Scientist: The target is a 4'-phosphopantetheinyl transferase superfamily protein from Brevibacterium antiquum: MLNAADQPILTGAAREPLWSQGFLGSITHSRGWCKVAVAQEGVLDYLGIDVEVAALIPENVARTIHSPDELRNAADQVQLADLTSVVIFSAKESVFKAYFQATTIKLAFSQIHMTLDGDGSFWASLAHSDLPSRFSSIAGAWTISEGYVMTAAFQLKS

The starting minibinder has 63 residues: MLKILKKVKVKYDDKNFTVYFLIDDDKDPYIAIKTEDGKVYPFAPTGDGSFDWEEVKDVIEEE

In silico complex, binder last:
Amino acid sequence: MLNAADQPILTGAAREPLWSQGFLGSITHSRGWCKVAVAQEGVLDYLGIDVEVAALIPENVARTIHSPDELRNAADQVQLADLTSVVIFSAKESVFKAYFQATTIKLAFSQIHMTLDGDGSFWASLAHSDLPSRFSSIAGAWTISEGYVMTAAFQLKS
Amino acid sequence: MLKILKKVKVKYDDKNFTVYFLIDDDKDPYIAIKTEDGKVYPFAPTGDGSFDWEEVKDVIEEE
């Protein structure tokens, strides 16, 4: 986990680009497909995807993922409020994955401010002194269904 | 069979995207993005993109 506890996100940021891990191995194939599909369309520059088991995160771990304000604001938006922390976690993972290939910046959880909307959208703002301004925010989508939390973060081609 | 779990409209820079979350019978997850012109771009975090994108497109276009 990358947040205030300085733990890396499960994207392999400490070792390699996102595409070299197990889920990242799927993303490596998806990176090839995502890059080809996005390049053919010319509509997306960046995409991050994350899937998590829809499970409770212990409070002491959740505090490394989000601020009290993030949790409070998001809990009003998530129908299954006990799963709010794993939704925030997955959404922040997607945001990190979306920008890491281009920036190589290892964002901590505390550097990503997540705002969830009950319609299944989210908005993230990023604060890092080395981050170019075009990477200062990103939009995405989230869902909880069939025992999974699924998220995607993406940005239009600039 | 692929099943649409949720679709989410996302607005960014005056452009709209619809994000589709899907799952198959084996509980493998899929994500697709539908652009304003109606084109569908599947992405499979678990997957081999060579097959699944046509089936994903068909499911989304038939909804």

Where does it sit?

Colleague: Its strands lie against a largely hydrophobic target surface, including Leu47, Ile49, Val51 and much of Ala139 to Leu156. Every structure and binding outcome here is computed rather than measured. Mutations are always in the binder, and the residues they touch are the target's.

Scientist: Ile31, in strand 3, rests on target Ile49 and Ala152. Does Ile31Val raise, lower or preserve binding?

Colleague: It is predicted to preserve it, so the start remains the running best. Valine keeps both contacts, suggesting the extra carbon is dispensable.

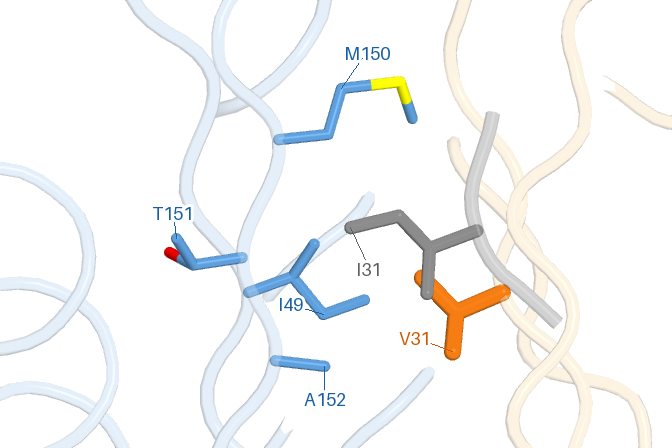
Ile31Val near target Ile49 and Ala152, with the old side chain gray, the new one orange and target residues blue. Throughout, dashed lines are the polar contacts of just the one model drawn; only those that persist from model to model count as bonds in the text.

Scientist: Val8, in strand 1, meets target Gly120, Ser121 and Ala141, while binder Ala44 and Asp48 lack steady contacts. Is the Val8Tyr, Ala44Leu, Asp48Trp variant a weaker or stronger partner?

Colleague: Far weaker, the prediction says, and it cannot be placed reliably. Tyrosine may be too bulky there, but all three side chains grow, so the cause is uncertain.

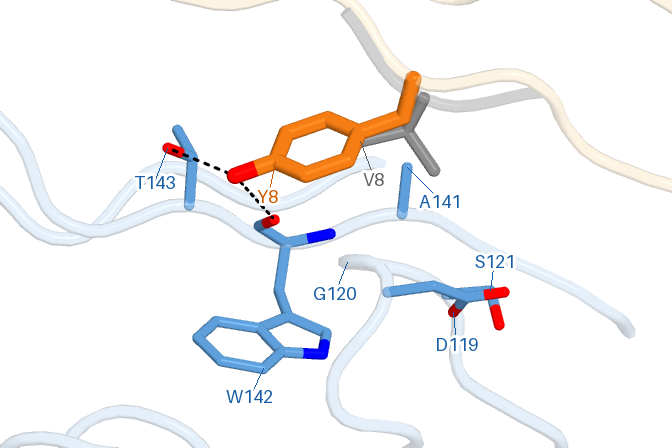
Val8Tyr near target Gly120, Ser121 and Ala141.

Scientist: In strand 2, Phe21 covers target Ala141, Trp142, Thr143, Met150 and Thr151. Binder Lys9 grazes Ser121, and Leu22 grazes Met150. How do Lys9Ser, Phe21Met and Leu22Val rate for affinity?

Colleague: Null, as predicted affinity goes. Ser9 has no steady partner, but Met21 keeps phenylalanine's contacts, so a flexible hydrophobic side chain seems an adequate substitute.

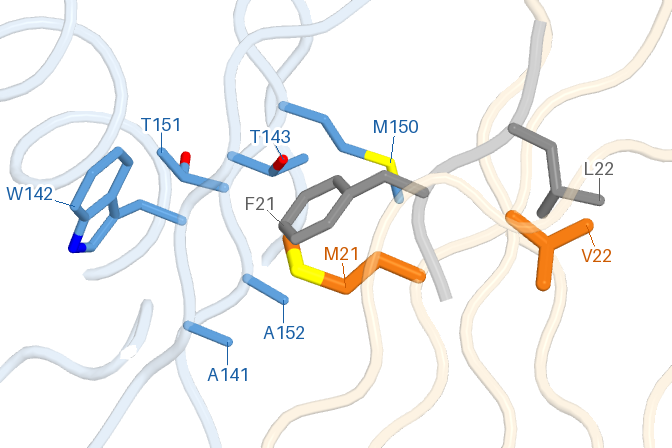
Phe21Met and Leu22Val near target Ala141, Thr143 and Met150.

Scientist: Thr46 is in a loop with no lasting target contact. What does Thr46Ile do to binding?

Colleague: Preserves it, in the model. Isoleucine reaches target Val36, apparently to little effect.

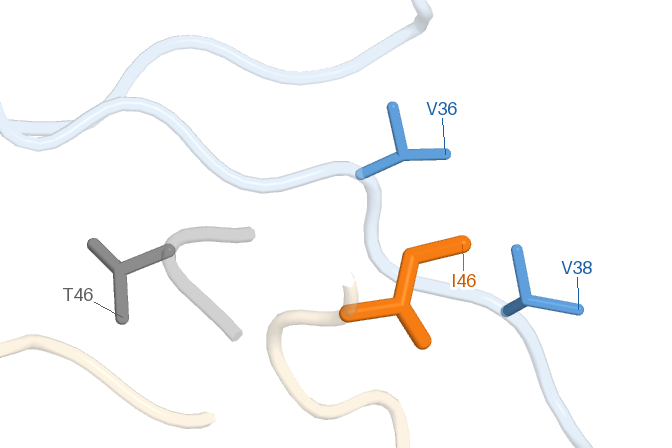
Thr46Ile near target Val36 and Val38, with the old binder overlaid on the new pose.

Scientist: Ile23, in strand 2, lies against target Tyr148. Is the Ile23Phe variant weaker or stronger?

Colleague: Neither, by prediction. The ring keeps Tyr148 and adds Met150, but the binder already covers that methionine, which may limit the gain.

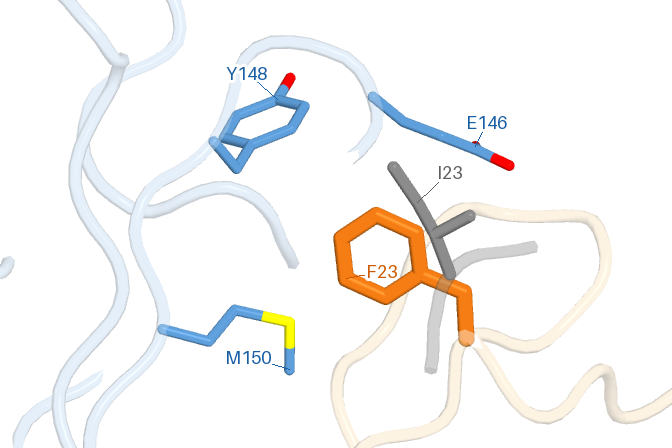
Ile23Phe near target Glu146, Tyr148 and Met150.

Scientist: Lys27, in strand 3, forms a salt bridge with target Glu146. Is Lys27Arg positive, negative or null?

Colleague: Most likely null for computed affinity. Arginine loses the bridge and only brushes target Tyr148, so that charge pair seems dispensable.

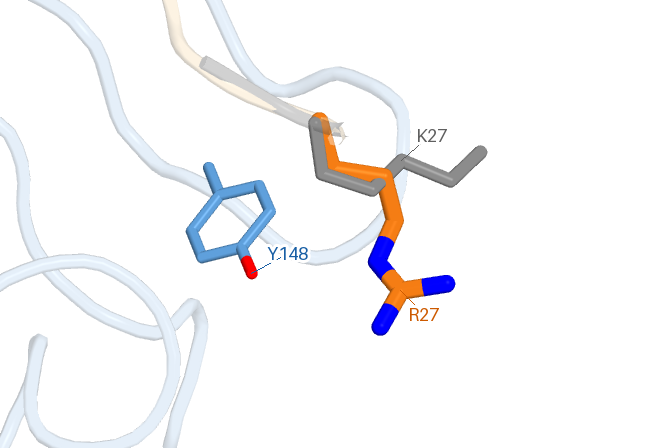
Lys27Arg near target Tyr148, with the old binder overlaid on the new pose.

Scientist: Pro45, in a loop, has no steady partner. Does Pro45Ala raise, lower or preserve binding?

Colleague: It raises predicted binding and becomes the running best. Ala45 lightly touches target Trp33 and Cys34, while binder Tyr12 trades Leu156 for Ile138. Removing proline's backbone constraint may let the loop settle better.

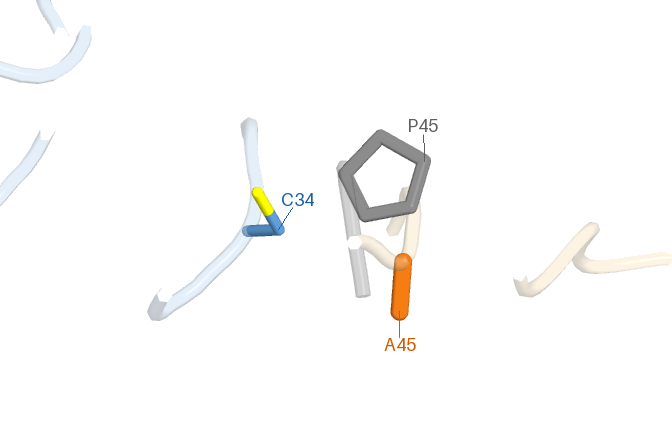
Pro45Ala near target Cys34, with the old binder overlaid on the new pose.

Scientist: Leu5, in strand 1, touches target Ser145, Glu146 and Met150. Pro29, in strand 3, touches Val51 and Met150, and loop residue Phe51 has no steady contact. Is the Leu5Ser, Pro29Val, Phe51Gln variant weaker or stronger?

Colleague: Apparently neither, as modelled. Ser5 hydrogen-bonds to target Ser145, perhaps offsetting lost packing, and Val29 keeps proline's partners.

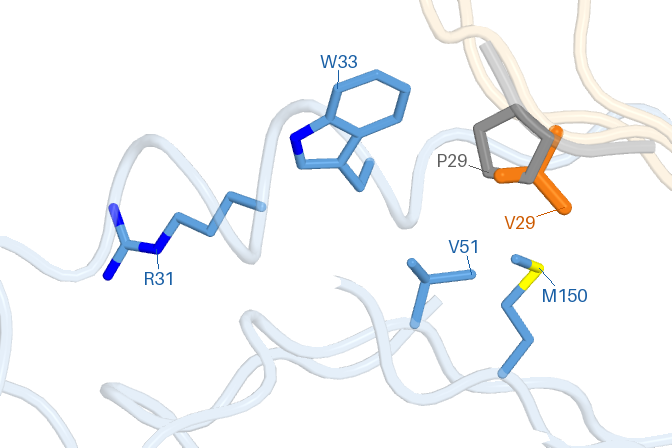
Pro29Val near target Val51 and Met150.

Scientist: Lys6, in strand 1, leans on target Thr143, and Phe17, in strand 2, on Phe154 and Leu156. Pro29 still meets Val51 and Met150. How do Lys6Asn, Phe17Met and Pro29Leu rate?

Colleague: Positive for predicted affinity, and all three carry forward. Asn6 hydrogen-bonds to Thr143, Met17 keeps both partners, and Leu29 adds target Tyr148, although binder Lys3 loses its bridge to Glu146. The new bond or leucine's longer reach could explain the gain.

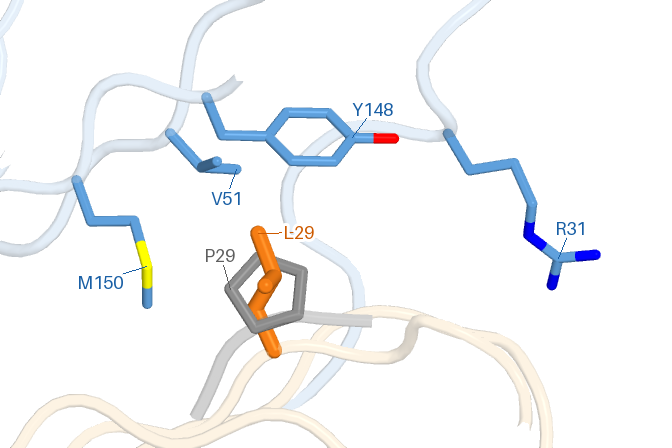
Pro29Leu near target Val51, Tyr148 and Met150.

Scientist: Lys15, in strand 2, touches target Leu156, Phe21 covers the patch around Ala141 and Met150, and Asp48 has no steady partner. What do Lys15Tyr, Phe21Gln and Asp48Leu do to binding?

Colleague: They lower it sharply in the prediction, leaving no trustworthy placement. Burying a polar amide at position 21 is a plausible cause, though it is not isolated.

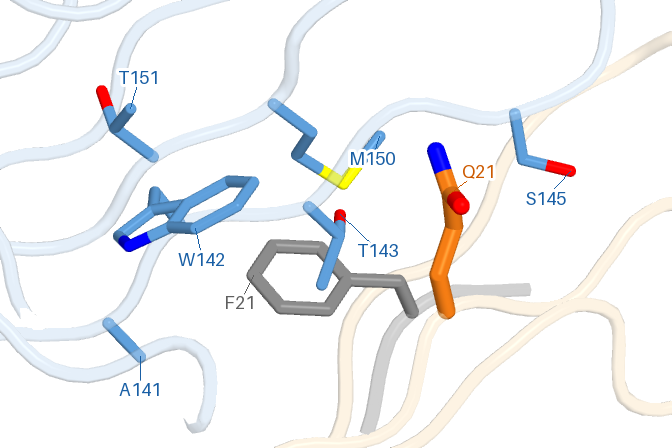
Phe21Gln near target Ala141, Trp142 and Met150.

Scientist: Tyr12, in strand 1, contacts target Trp123, Ala139, Gln155 and Leu156. Trp53, in the helix, contacts Ala37, and binder Asp28 touches nothing steadily. Is the Tyr12Ala, Asp28Asn, Trp53Ala variant weaker or stronger?

Colleague: Stronger, by prediction, making it the running best. Ala12 only skims Ala139 and Leu156, Asn28 and Ala53 have no steady partners, and binder Val10 gains Ala141. Shedding bulk may help the strands seat, but the contacts don't clearly explain it.

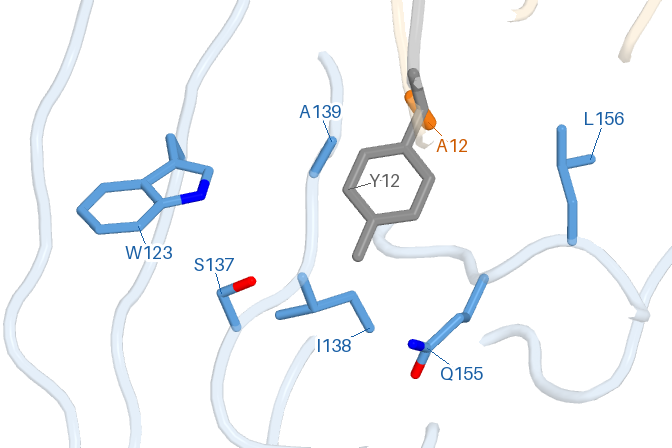
Tyr12Ala near target Trp123, Ala139 and Leu156.

Scientist: Lys3, in strand 1, is now unpaired, Lys15 touches target Leu156, and Ile31 touches Ile49 and Ala152. How do Lys3Arg, Lys15Arg and Ile31Val rate?

Colleague: Positive for computed affinity, and all are kept. Arg3 forms a salt bridge with Glu146, Arg15 adds a hydrogen bond to the target's Lys157 backbone, and Val31 retains only Ile49. Since Ile31Val alone is neutral in the starting design, the far-reaching arginines are the likelier contributors.

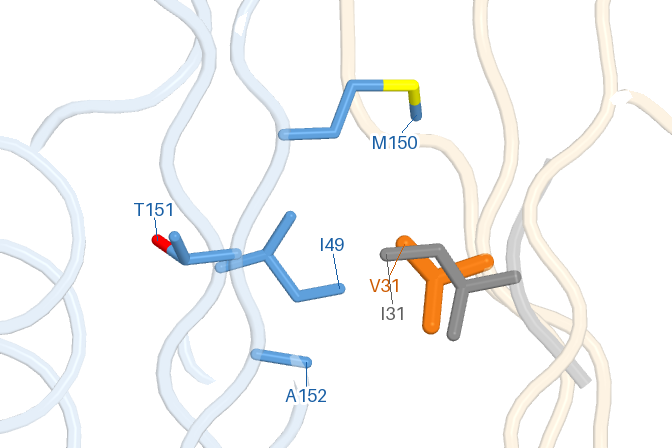
Ile31Val near target Ile49, Met150 and Ala152.

Scientist: Phe21 still covers its patch, Ala44 in strand 4 grazes target Ile49, and loop residue Gly49 lacks a partner. Do Phe21Tyr, Ala44Val and Gly49Phe raise, lower or preserve binding?

Colleague: They greatly lower predicted binding. Tyr21 hydrogen-bonds to the backbone of target Ala141 and Ala152, but the binder shifts and loses packing on Trp142, Thr151, Ser121 and Tyr148. Val44 and Phe49 gain nothing. Accommodating the hydroxyl, or losing a flexible glycine, may be costly.

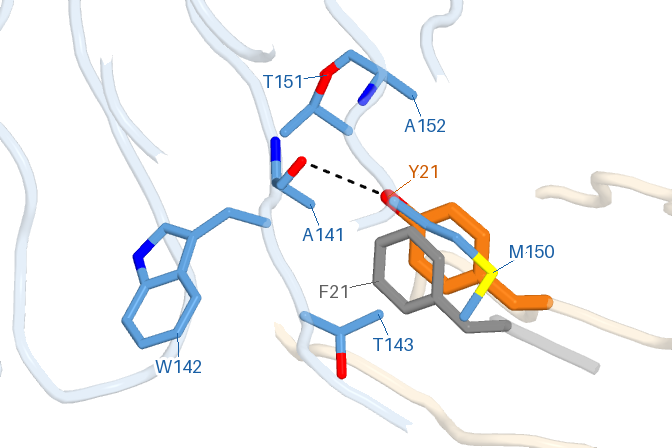
Phe21Tyr near target Ala141, Thr143 and Ala152.

Scientist: Loop residue Asp13 brushes target Gln155 and Leu156, with binder Phe21 on its patch and Asp48 unengaged. Is the Asp13Glu, Phe21Ser, Asp48Ile variant weaker or stronger?

Colleague: Much weaker, as modelled. Ser21 keeps only Met150, probably leaving a cavity, while contacts at the other two positions are unchanged. Losing Asp48 could also matter.

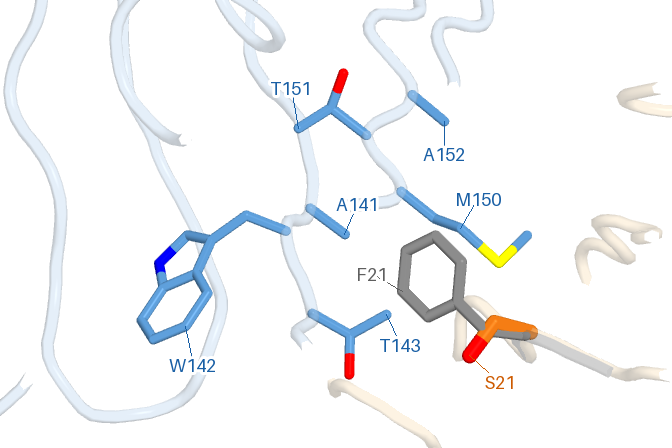
Phe21Ser near target Ala141, Thr143 and Met150.

Scientist: Ala12 now rests on target Phe154, and Phe43, in strand 4, on Leu44, Leu47 and Ile49. Binder Gly49 remains unengaged. How do Ala12Phe, Phe43Tyr and Gly49Met rate?

Colleague: Strongly negative for predicted affinity. Phe12 trades Phe154 for Ile138, Ala139, Gln155 and Leu156. Tyr43 trades Ile49 for Ala37 and Gln40, and binder Met49 finds no partner. Renewed bulk, a hydroxyl on a greasy surface or the lost glycine could each be responsible.

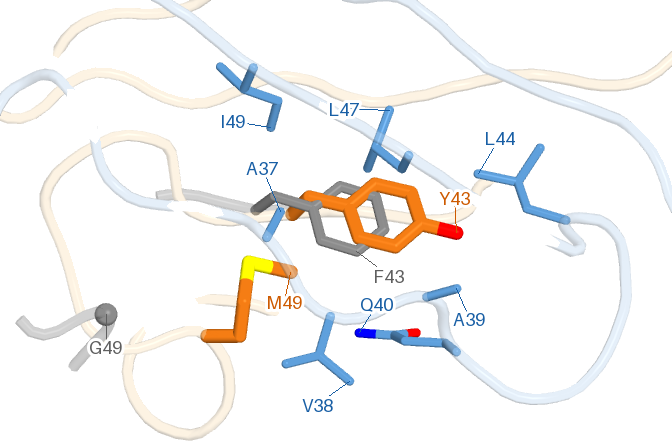
Phe43Tyr and Gly49Met with target Gln40, Leu44, Leu47 and Ile49.

Scientist: Lys11, in strand 1, skims target Ala139, while binder Asp48 and Ala53 lack steady contacts. What do Lys11Pro, Asp48Gly and Ala53Pro do to binding?

Colleague: They are expected to lower it. Contacts hardly change, so the cause may lie in the fold: proline disrupts backbone hydrogen bonding in strands and helices.

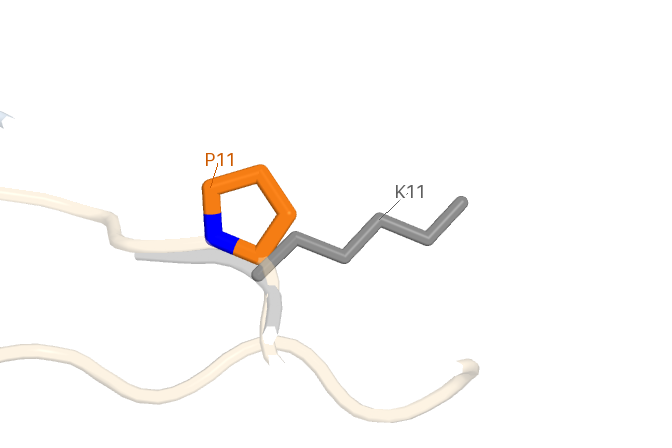
Lys11Pro, with no target residue close enough to draw.

Scientist: Lys27 pairs with target Glu146, Thr35 in strand 3 grazes Val43, and loop residue Gly47 grazes His29. Is the Lys27Gly, Thr35Asp, Gly47Pro variant weaker or stronger?

Colleague: Weaker, the prediction suggests. Gly27 and Asp35 lose contact, Pro47 brushes target Gly32, and binder Arg15 loses its hydrogen bond. Lys27Arg gives up the same salt bridge harmlessly, so altered backbone flexibility or the new charge may matter more.

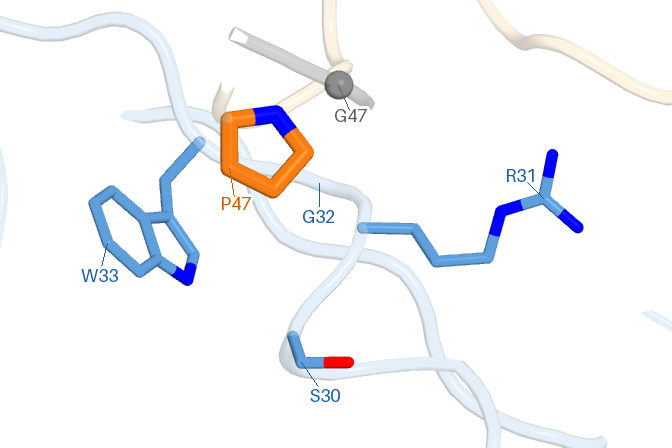
Gly47Pro near target Arg31 and Gly32, with the old binder overlaid on the new pose.

Scientist: Leu2, near the binder's tip, has no steady target contact. Is Leu2Ile positive, negative or null?

Colleague: Null for modelled affinity. Isoleucine finds no partner either, consistent with a conservative swap outside the interface.

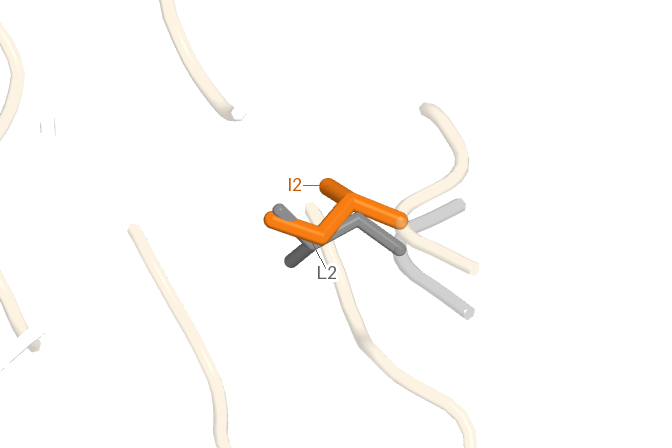
Leu2Ile, with no target residue close enough to draw.

Scientist: Ala12 sits against target Phe154. Does Ala12Lys raise, lower or preserve binding?

Colleague: It preserves predicted binding, so alanine stays. Lysine instead lies on Ala139 and hydrogen-bonds to Gln155, suggesting that a long side chain fits if it is flexible.

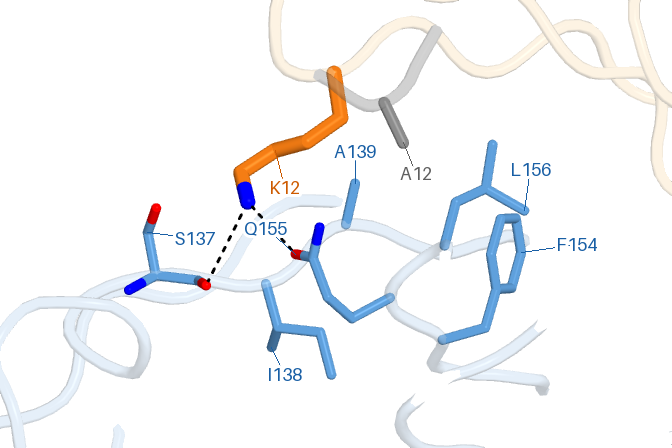
Ala12Lys near target Ala139, Phe154 and Gln155.

Scientist: Which design is best overall?

Colleague: The one combining Lys3Arg, Lys6Asn, Tyr12Ala, Lys15Arg, Phe17Met, Asp28Asn, Pro29Leu, Ile31Val, Pro45Ala and Trp53Ala. It has a confidently modelled interface and is predicted to bind far better than the start: MLRILNKVKVKADDRNMTVYFLIDDDKNLYVAIKTEDGKVYPFAATGDGSFDAEEVKDVIEEE

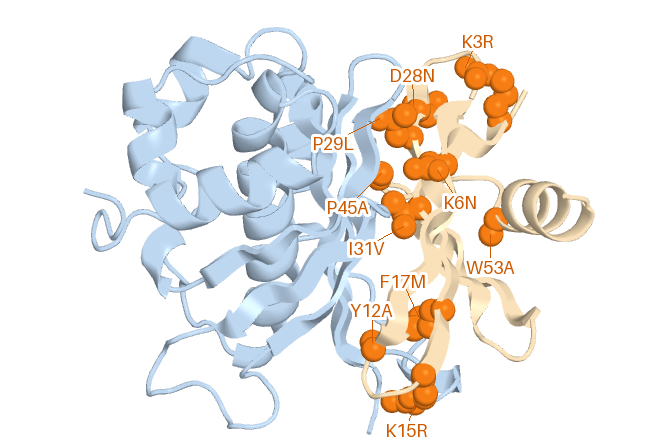
The final complex, with the target pale blue, the binder pale orange and the mutated side chains as orange spheres.

Scientist: What does this target want from a binder?

Colleague: The predictions favor a hydrophobic sheet face. Binder Phe21 covers the patch around target Ala141 and Met150, with methionine a tolerated substitute. Binder Val8, Val10, Met17, Val19 and Ile33 cover Ala141 or Phe154, while Leu29, Val31 and Phe43 cover the region from Leu44 to Val51.

Around that face, they favor polar partners: binder Arg3 for target Glu146, Asn6 for Thr143 and Arg15 for the Lys157 backbone. Alanine is preferred to proline at binder position 45, and alanine or lysine suits position 12.

They disfavor variants with glutamine, serine or tyrosine at 21, tyrosine at 8 or 43, new prolines, or replacements for binder Asp48 and Gly49. Those warnings, like every gain except Pro45Ala, come from combined mutations, so each residue's share remains an inference.